The target is a DUF1320 domain-containing protein from Ignavibacteria.

Target sequence: MYCSLADLQKRISVQEIIRLVSDSGSEPDFEDTSDAGRLLVEAAIISAGTEIDFACAGRYTVPLSPIPARIVDICVDISVYNLFKRRFRDIPELIVKQYDDAKKELNEIAKGNRILNVNTSEENSPGGGMAVNKTNADKTYNLEGYL

Starting minibinder sequence: SDKEFRRFLKEILELAKKASKNLNSMDLYKEVTKLLSDFAINMPKMTESEFKKKQKAFKKLAKKVDKADQ

The predicted pose of the binder on its target:
């Protein structure tokens, strides 16, 4: 998963999320791993992750690690769209615009017009060292001694 | 029933997570997440006949994911 329920709340309120997943009017319990509303939120996020993985798979090792902030934002925008799509025929214009912009950015990533700062299948190969070493130099920090 | 729908939604989610870990099944991952999305959208108004169709589709996809994992 590239985003969380907490990340979705940066875009829409928890009350709006509740309305989008409360099919029978019952209030969800997002702490219950078997709750229908929680499962519907997870479904929206996983579906967004599929679109991200397909856009990135030709140039990057999926799932992406570490998760770039741009990918979190793209995942949020697609997930919110997925929640609205299941409930409403008429999706608010702002939600549609944010979805469209996220899809455009994924297309730019797939074409190689936008570069992600993550591990890649080509860039991280021992024989594949490229001139863009600034990112690798920024990884000279080591937060963990080997334990 | 609502319990059966919830259990099935959880089963599809678990299959999607399993398929996402196996790069040899990227097309199957797309099919599983499509089944997940279609079920999540239609769950409130789904007939018993439609539910059985989704369960059959799930079983076929689960077998394919298991074979790709071998």
């Amino acid at each position: 998963m590239y985003c969380s329920l907490a990340d979705l709340q940066k875009r829409i309120s928890v009350q709006e999320i509740i309305r989008l997943v409360s099919d029978s009017g019952s209030e969800p319990d997002f702490e219950d791993t078997s709750d229908a509303g929680r499962l519907l939120v997870e479904a929206a996020i996983i579906s967004a992750g599929t679109e991200i993985d397909f856009a990135c798979a030709g140039r990057y090792t999926v799932p992406l690690s570490p998760i770039p902030a741009r990918i979190v934002d793209i995942c949020v925008d697609i997930s919110v769209y997925n929640l609205f799509k299941r409930r409403f025929r008429d999706i608010p214009e702002l939600i549609v615009k944010q979805y469209d912009d996220a899809k455009k950015e994924l297309n730019e990533i797939a074409k190689g017009n936008r570069i992600l700062n993550v591990n890649t299948s080509e860039e991280n190969s021992p024989g594949g060292g490229m001139a863009v070493n600034k990112t690798n130099a920024d990884k000279t920090y080591n937060l963990e001694g080997y334990l | 029933s609502d319990k059966e729908f919830r259990r099935f939604l959880k089963e599809i989610l678990e299959l999607a997570k399993k398929a996402s870990k196996n790069l040899n099944s990227m097309d199957l991952y797309k099919e599983v997440t499509k089944l997940l999305s279609d079920f999540a959208i239609n769950m409130p108004k789904m007939t018993e006949s439609e539910f059985k169709k989704k369960q059959k589709a799930f079983k076929k996809l689960a077998k394919k994911v298991d074979k790709a994992d071998q």

All structures and effects described here are predictions from a model, and none has been checked by experiment.

What does the swap L23E, in a loop of the binder, do to the starting template?

Prediction: Predicted affinity is essentially unchanged, and the template stays. Leu23 only grazes the target's Val62, and glutamate finds no lasting partner. There appears to be little to lose by giving up this hydrophobic side chain.

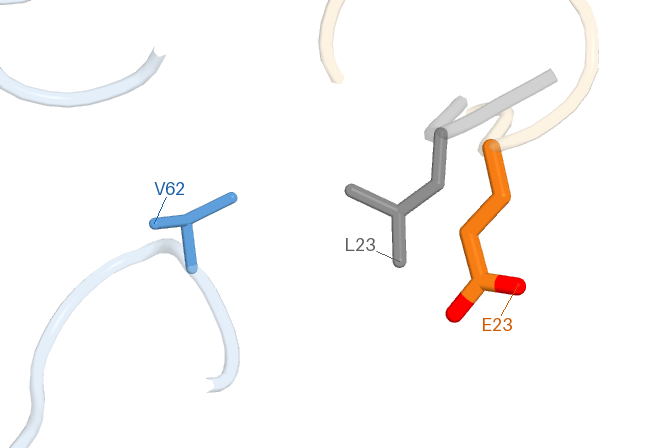
L23E near the target's Val62, with the old side chain in gray, the new one in orange and target residues in blue. Each close-up shows one of several predicted models, with close polar atoms joined by dashes; a bond that most other predictions lack is treated as absent in the text.

How does the binder respond to I41D in helix 2?

Prediction: The mutant is predicted to bind more tightly and becomes the template. Aspartate rests against the target's Arg86, as isoleucine did, but brings a negative charge to a spot where Arg86 and neighboring Lys85 are positive. That match is a plausible source of the gain. Elsewhere, the binder's Tyr29 now leans on the target's Asp53 and forms a hydrogen bond with it.

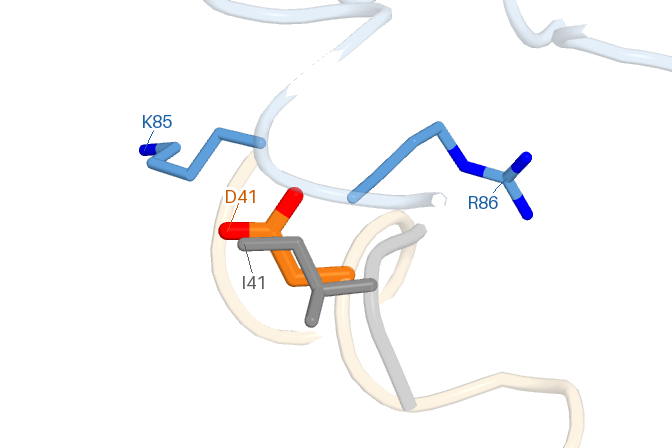
I41D with the target's Lys85 and Arg86.

What happens with L13K in the binder's helix 1?

Prediction: Predicted affinity falls, so Leu13 is kept. Leucine lies against the target's Leu39, Glu42 and Ala43. Lysine leaves Leu39 and Ala43, touches Ile46 and forms a salt bridge with Glu42. Meanwhile, the binder's Lys17 loses its own bridge to Glu42 and its contact with Ile46, and the binder's Tyr29 loses its hydrogen bond to the target's Asp53. The new ion pair seems merely to replace an existing one, at the cost of hydrophobic packing.

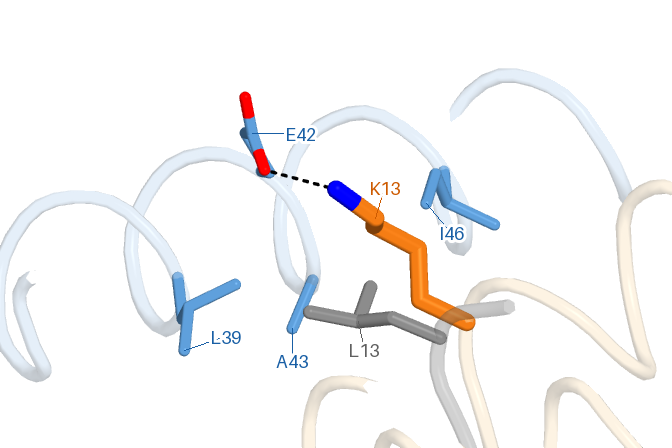
L13K with the target's Leu39, Glu42, Ala43 and Ile46.

Does the isomer swap L36I in the binder's helix 2 make a difference?

Prediction: By the model, this mutant is less likely to bind, and it is set aside. Leu36 sits against the target's Ala43 and Ile46. With isoleucine, the model cannot place the binder reliably, so there are no trustworthy new contacts to explain the loss. Equal size and similar hydrophobicity do not guarantee that two residues are interchangeable.

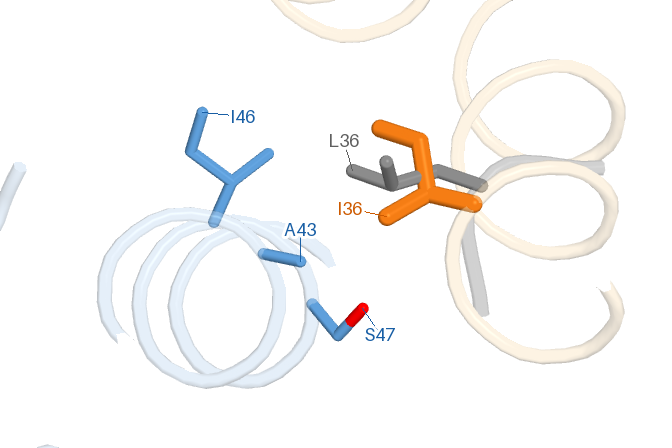
L36I with the target's Ala43, Ile46 and Ser47.

What follows when Y29F removes a hydroxyl group from the binder's helix 2?

Prediction: The swap is predicted to be harmful, and Tyr29 remains. Tyrosine contacts the target's Thr50 and Asp53 and is hydrogen-bonded to the latter. Phenylalanine keeps Thr50 and picks up Ile46, but has no hydroxyl to offer Asp53. In this template, the polar link appears to be worth more than the added hydrophobic contact.

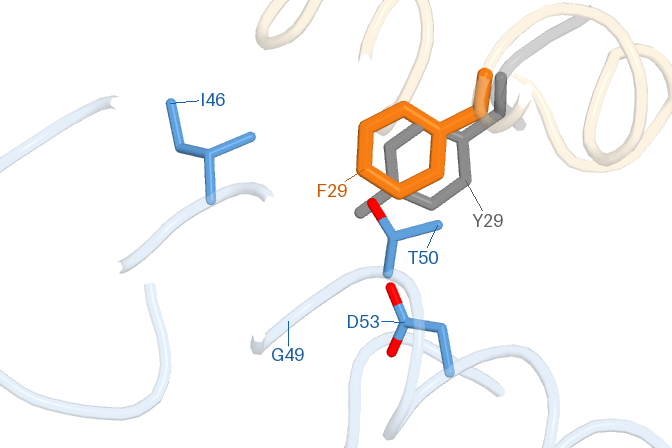
Y29F with the target's Ile46, Gly49, Thr50 and Asp53.

How does D41H in the binder's helix 2 compare with the template?

Prediction: Predicted affinity decreases, so the template keeps Asp41. Histidine touches the target's Arg86 just as aspartate does, and contact alone does not separate them. Charge may do so: isoleucine and histidine both lack the negative charge that complements this basic patch, and both fare worse than aspartate.

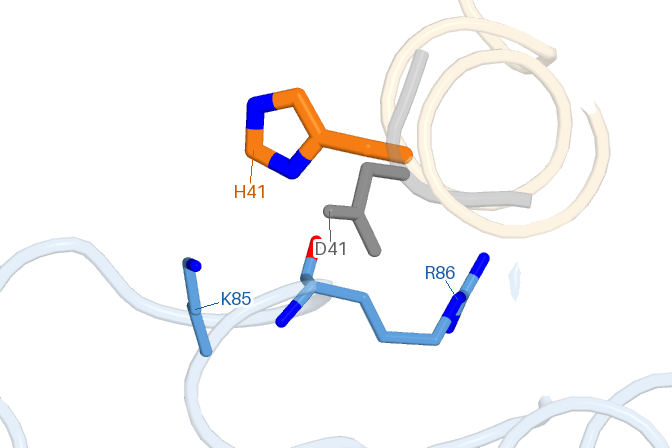
D41H with the target's Lys85 and Arg86.

What is the effect of L13I in the binder's helix 1?

Prediction: Predicted affinity rises, and Ile13 enters the template. Leucine touches the target's Leu39, Glu42 and Ala43, whereas isoleucine lies against Leu39 and Ile46. The side chain thus trades an acid and a small alanine for a larger hydrophobic partner, which probably suits it better. Unlike lysine, it reaches Ile46 without giving up Leu39.

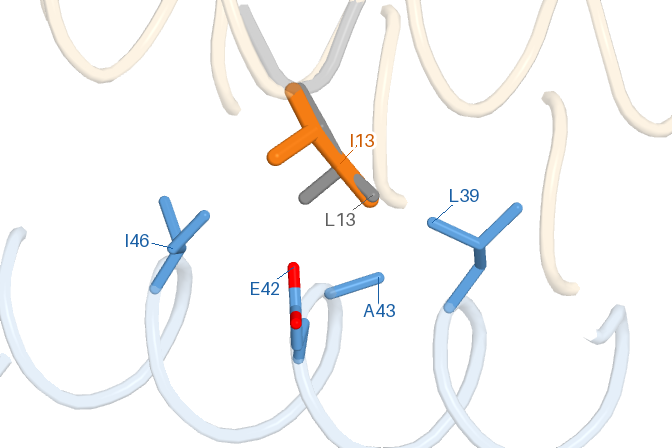
L13I with the target's Leu39, Glu42, Ala43 and Ile46.

Where does M26Q, in the binder's helix 2, leave the design?

Prediction: This mutant is predicted to bind much more weakly and is dropped. Met26 rests on the target's Phe54, whereas glutamine makes no stable contact with the target. The binder's Tyr29 also loses both its packing and its hydrogen bond with the target's Asp53. The size of the drop may reflect a disturbance that spreads beyond the swapped side chain.

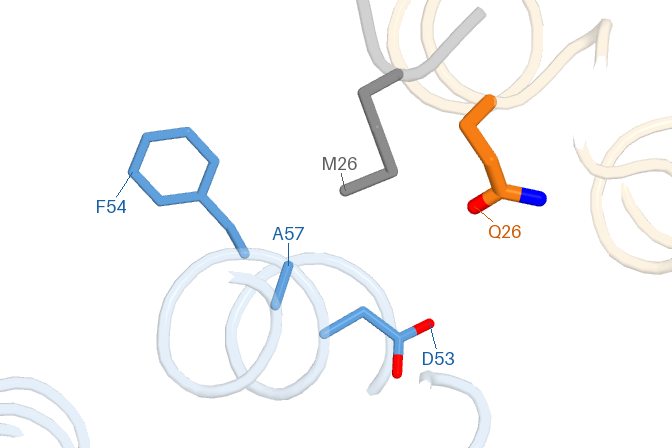
M26Q with the target's Asp53, Phe54 and Ala57.

And what of M26N, a shorter amide at the same binder position?

Prediction: Predicted affinity stays about level with the template, which retains Met26. Asparagine only brushes the target's Phe54, but the binder's Asn24 now settles against the target's Val62 and forms a hydrogen bond to its backbone. This may make up for the lost methionine packing. Polarity alone therefore cannot account for the glutamine result, and the way the neighboring residues adjust seems to matter.

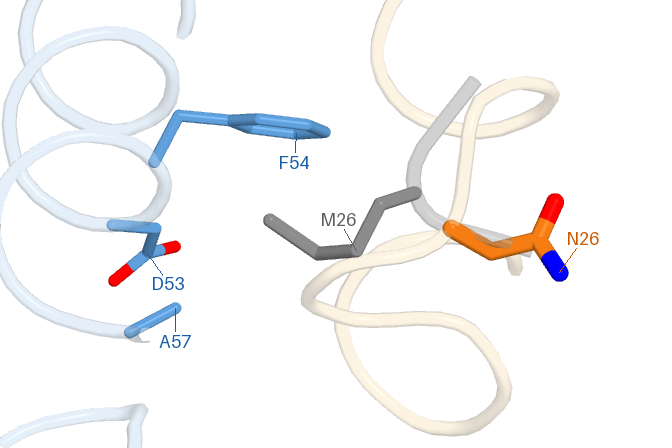
M26N with the target's Asp53, Phe54 and Ala57.

What comes of L36V in the binder's helix 2?

Prediction: The swap is predicted to be harmless but no improvement, so Leu36 stays. Valine keeps the target's Ala43 and lets go of Ile46. Helix 1 of the binder appears to compensate, with Ala16 meeting Ile46, Ile13 meeting Ala43 and Lys10 resting on the target's Ser34. Valine branches next to the backbone just as isoleucine does, so branching alone does not explain L36I. The two mutants also come from templates that differ at position 13, which limits the comparison.

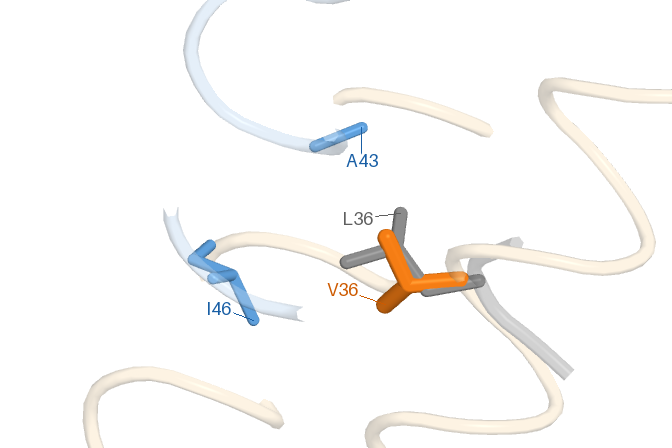
L36V with the target's Ala43 and Ile46.

How does the binder fare with S20R in helix 1?

Prediction: The model finds this mutant more likely to bind, and it takes over as the template. Ser20 has no regular contact with the target. The much longer arginine forms a salt bridge with the target's Asp53, makes a hydrogen bond to Tyr2 and lies against Pro63. The binder's Tyr29 gives up its hydrogen bond and packing with Asp53, but arginine's charge and reach appear to more than repay that loss.

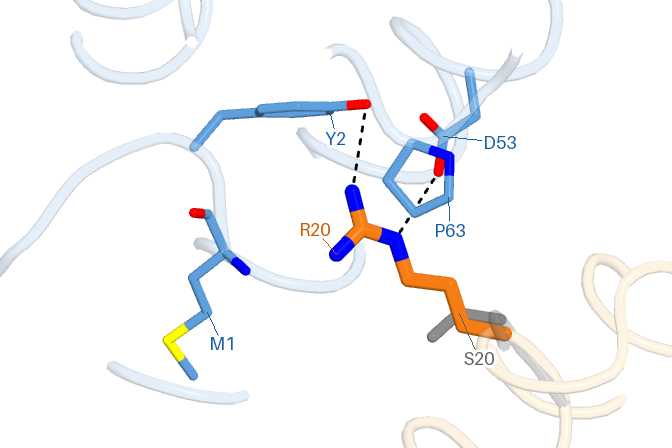
S20R with the target's Met1, Tyr2, Asp53 and Pro63.

What does R6T do near the start of the binder's helix 1?

Prediction: Predicted affinity increases, and Thr6 is carried forward. Arginine and threonine both rest on the target's Ala36, so the contacts do not explain the gain. A compact, uncharged side chain may sit more easily beside this small nonpolar residue, but that is conjecture.

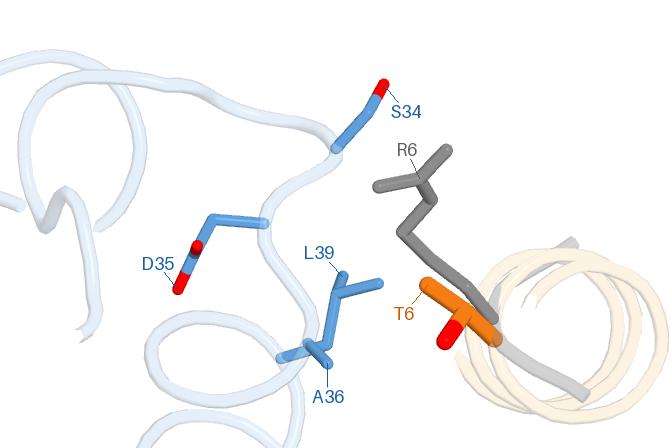
R6T with the target's Ser34, Asp35, Ala36 and Leu39.

Does N24K, in a loop of the binder, change the picture?

Prediction: The mutant is about as likely to bind as the template, by the model, and is not adopted. Neither asparagine nor lysine holds a contact with the target here. Asn24 did reach the target's Val62 in the M26N mutant, but with Met26 in place it has no such bond to lose.

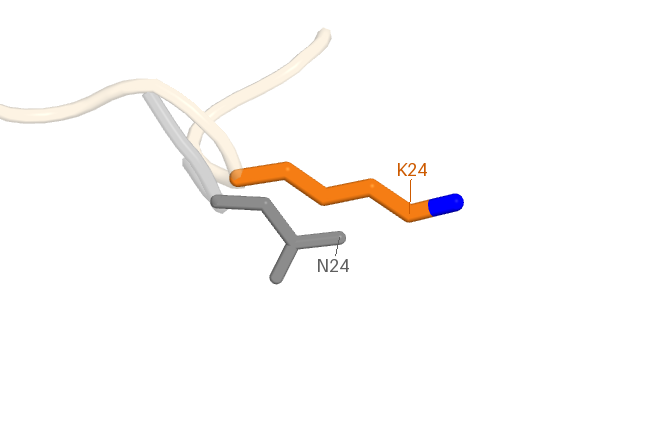
N24K, with no target residue near enough to be drawn.

What about the charge reversal K53D in the binder's helix 3?

Prediction: Predicted affinity hardly moves, and the template keeps Lys53. This binder position has no lasting contact with the target as either lysine or aspartate. Away from the interface, the sign of this charge seems to matter little.

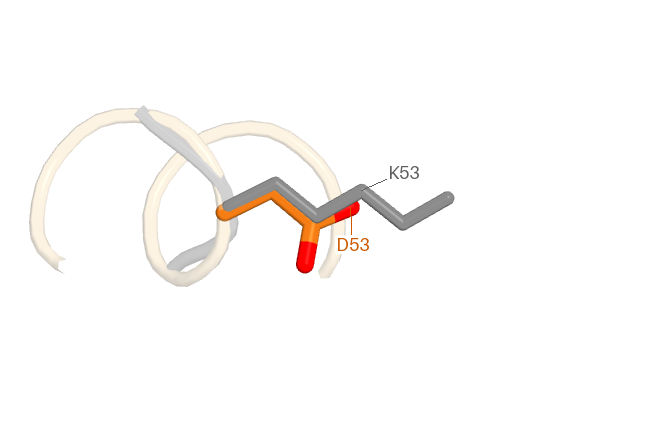
K53D, with no target residue within drawing range.

How does K17T in the binder's helix 1 turn out?

Prediction: The swap is predicted to be roughly neutral, and Lys17 is retained. Lysine forms a salt bridge with the target's Glu42, while the short, uncharged threonine has no steady partner. The bridge evidently adds little in the model, perhaps because water competes well for charges on a protein surface. Its loss in L13K is therefore unlikely to be the whole reason for that result.

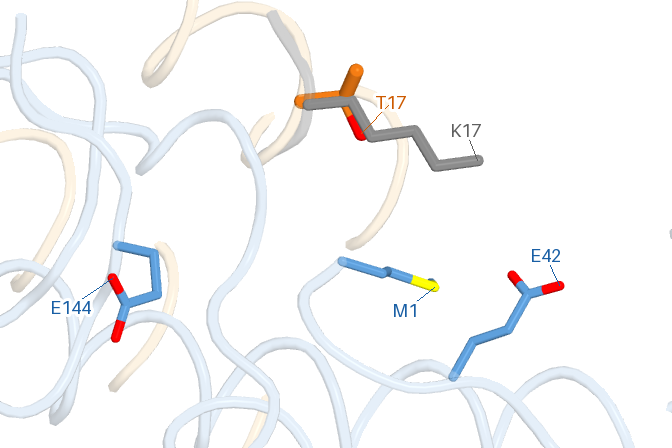
K17T with the target's Met1, Glu42 and Glu144.

What is the result of P44S, in the loop after the binder's helix 2?

Prediction: The mutant is predicted to bind about as tightly as the template, which is left as it is. Serine sits against the target's Asp23 just as proline does. The contact does not seem to depend on proline's rigid ring.

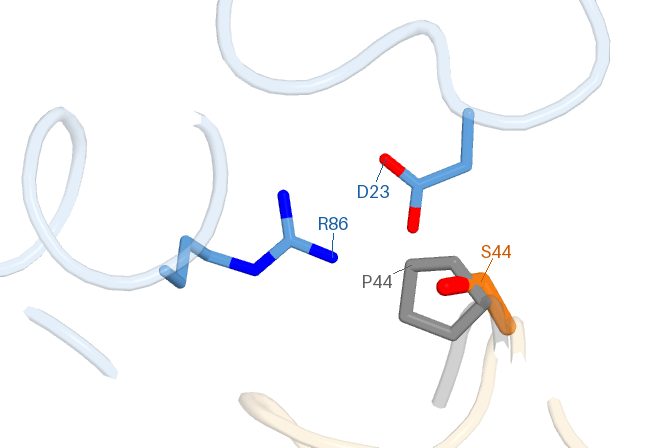
P44S with the target's Asp23 and Arg86.

How does the binder take I13V in helix 1?

Prediction: There is no clear change in predicted affinity, so Ile13 stays. Valine, one carbon smaller, holds on to the target's Leu39 but no longer reaches Ile46. The binder's Thr33 picks up a contact with Ile46, which may cover the gap. Both isoleucine and valine suit this hydrophobic site in the model.

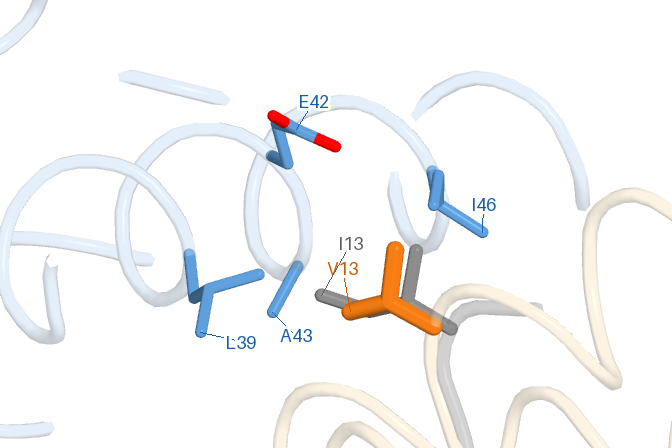
I13V with the target's Leu39, Glu42, Ala43 and Ile46.

What happens when D27P puts a proline into the binder's helix 2?

Prediction: The swap is predicted to be harmless, with no gain, and Asp27 is kept. Aspartate and proline each only skim the target's Phe54. Proline often disrupts helices, but this position is near the beginning of one, where it is usually easier to accommodate.

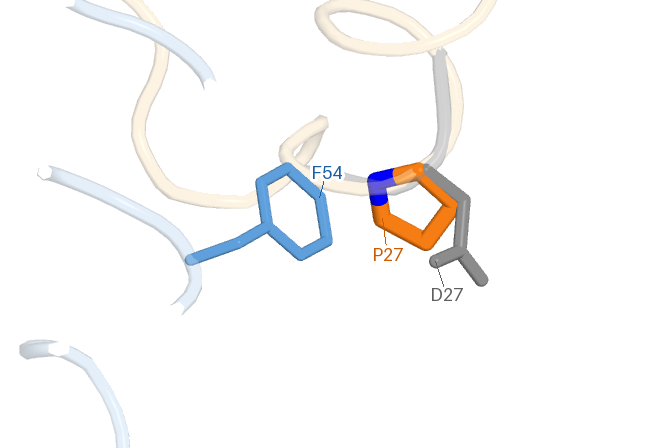
D27P with the target's Phe54.

The best design overall carries R6T + L13I + S20R + I41D. By the model, it is far more likely to bind than the starting design, and its interface is predicted with confidence.

Final sequence: SDKEFTRFLKEIIELAKKARKNLNSMDLYKEVTKLLSDFADNMPKMTESEFKKKQKAFKKLAKKVDKADQ

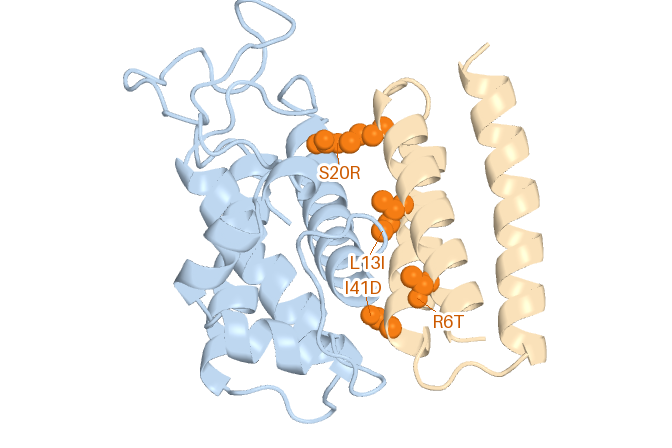
The whole final complex, with the target in pale blue, the binder in pale orange and the side chains that differ from the start as orange spheres.

For this target, the predictions favor a hydrophobic center supplied by the binder's first two helices. In the final design, the binder's Leu9, Ile13 and Leu36 cover the target's Leu39, Leu40, Ala43 and Ile46. Position 13 does best with isoleucine or valine, and position 36 with leucine or valine. Nearby, threonine is preferred to arginine at position 6, against the target's Ala36. The binder's Met26 and Lys30 lie on the target's Phe54, with asparagine tolerated at 26, and the binder's Tyr29 and Thr33 rest on the target's Thr50.

Around that center, the predictions favor well-placed complementary charges. Arginine at binder position 20 reaches the target's Asp53, Tyr2 and Pro63. Aspartate at binder position 41 rests on the target's Arg86 and, in the final design, forms a salt bridge with Lys85. Hydrogen bonds also run from the binder's Lys10 to the target's Ser34, from Thr33 to the target's Thr50, and from the backbone of the binder's Ala40 to the target's Arg86, though no swap probes these directly.

The model disfavors lysine at binder position 13, isoleucine at 36, histidine at 41 and especially glutamine at 26. It also disfavors phenylalanine at 29, at least before Arg20 takes over the link to the target's Asp53. Binder positions 17, 23, 24, 27, 44 and 53 each accept the one swap tried with little predicted effect, making them the likeliest places to allow variation.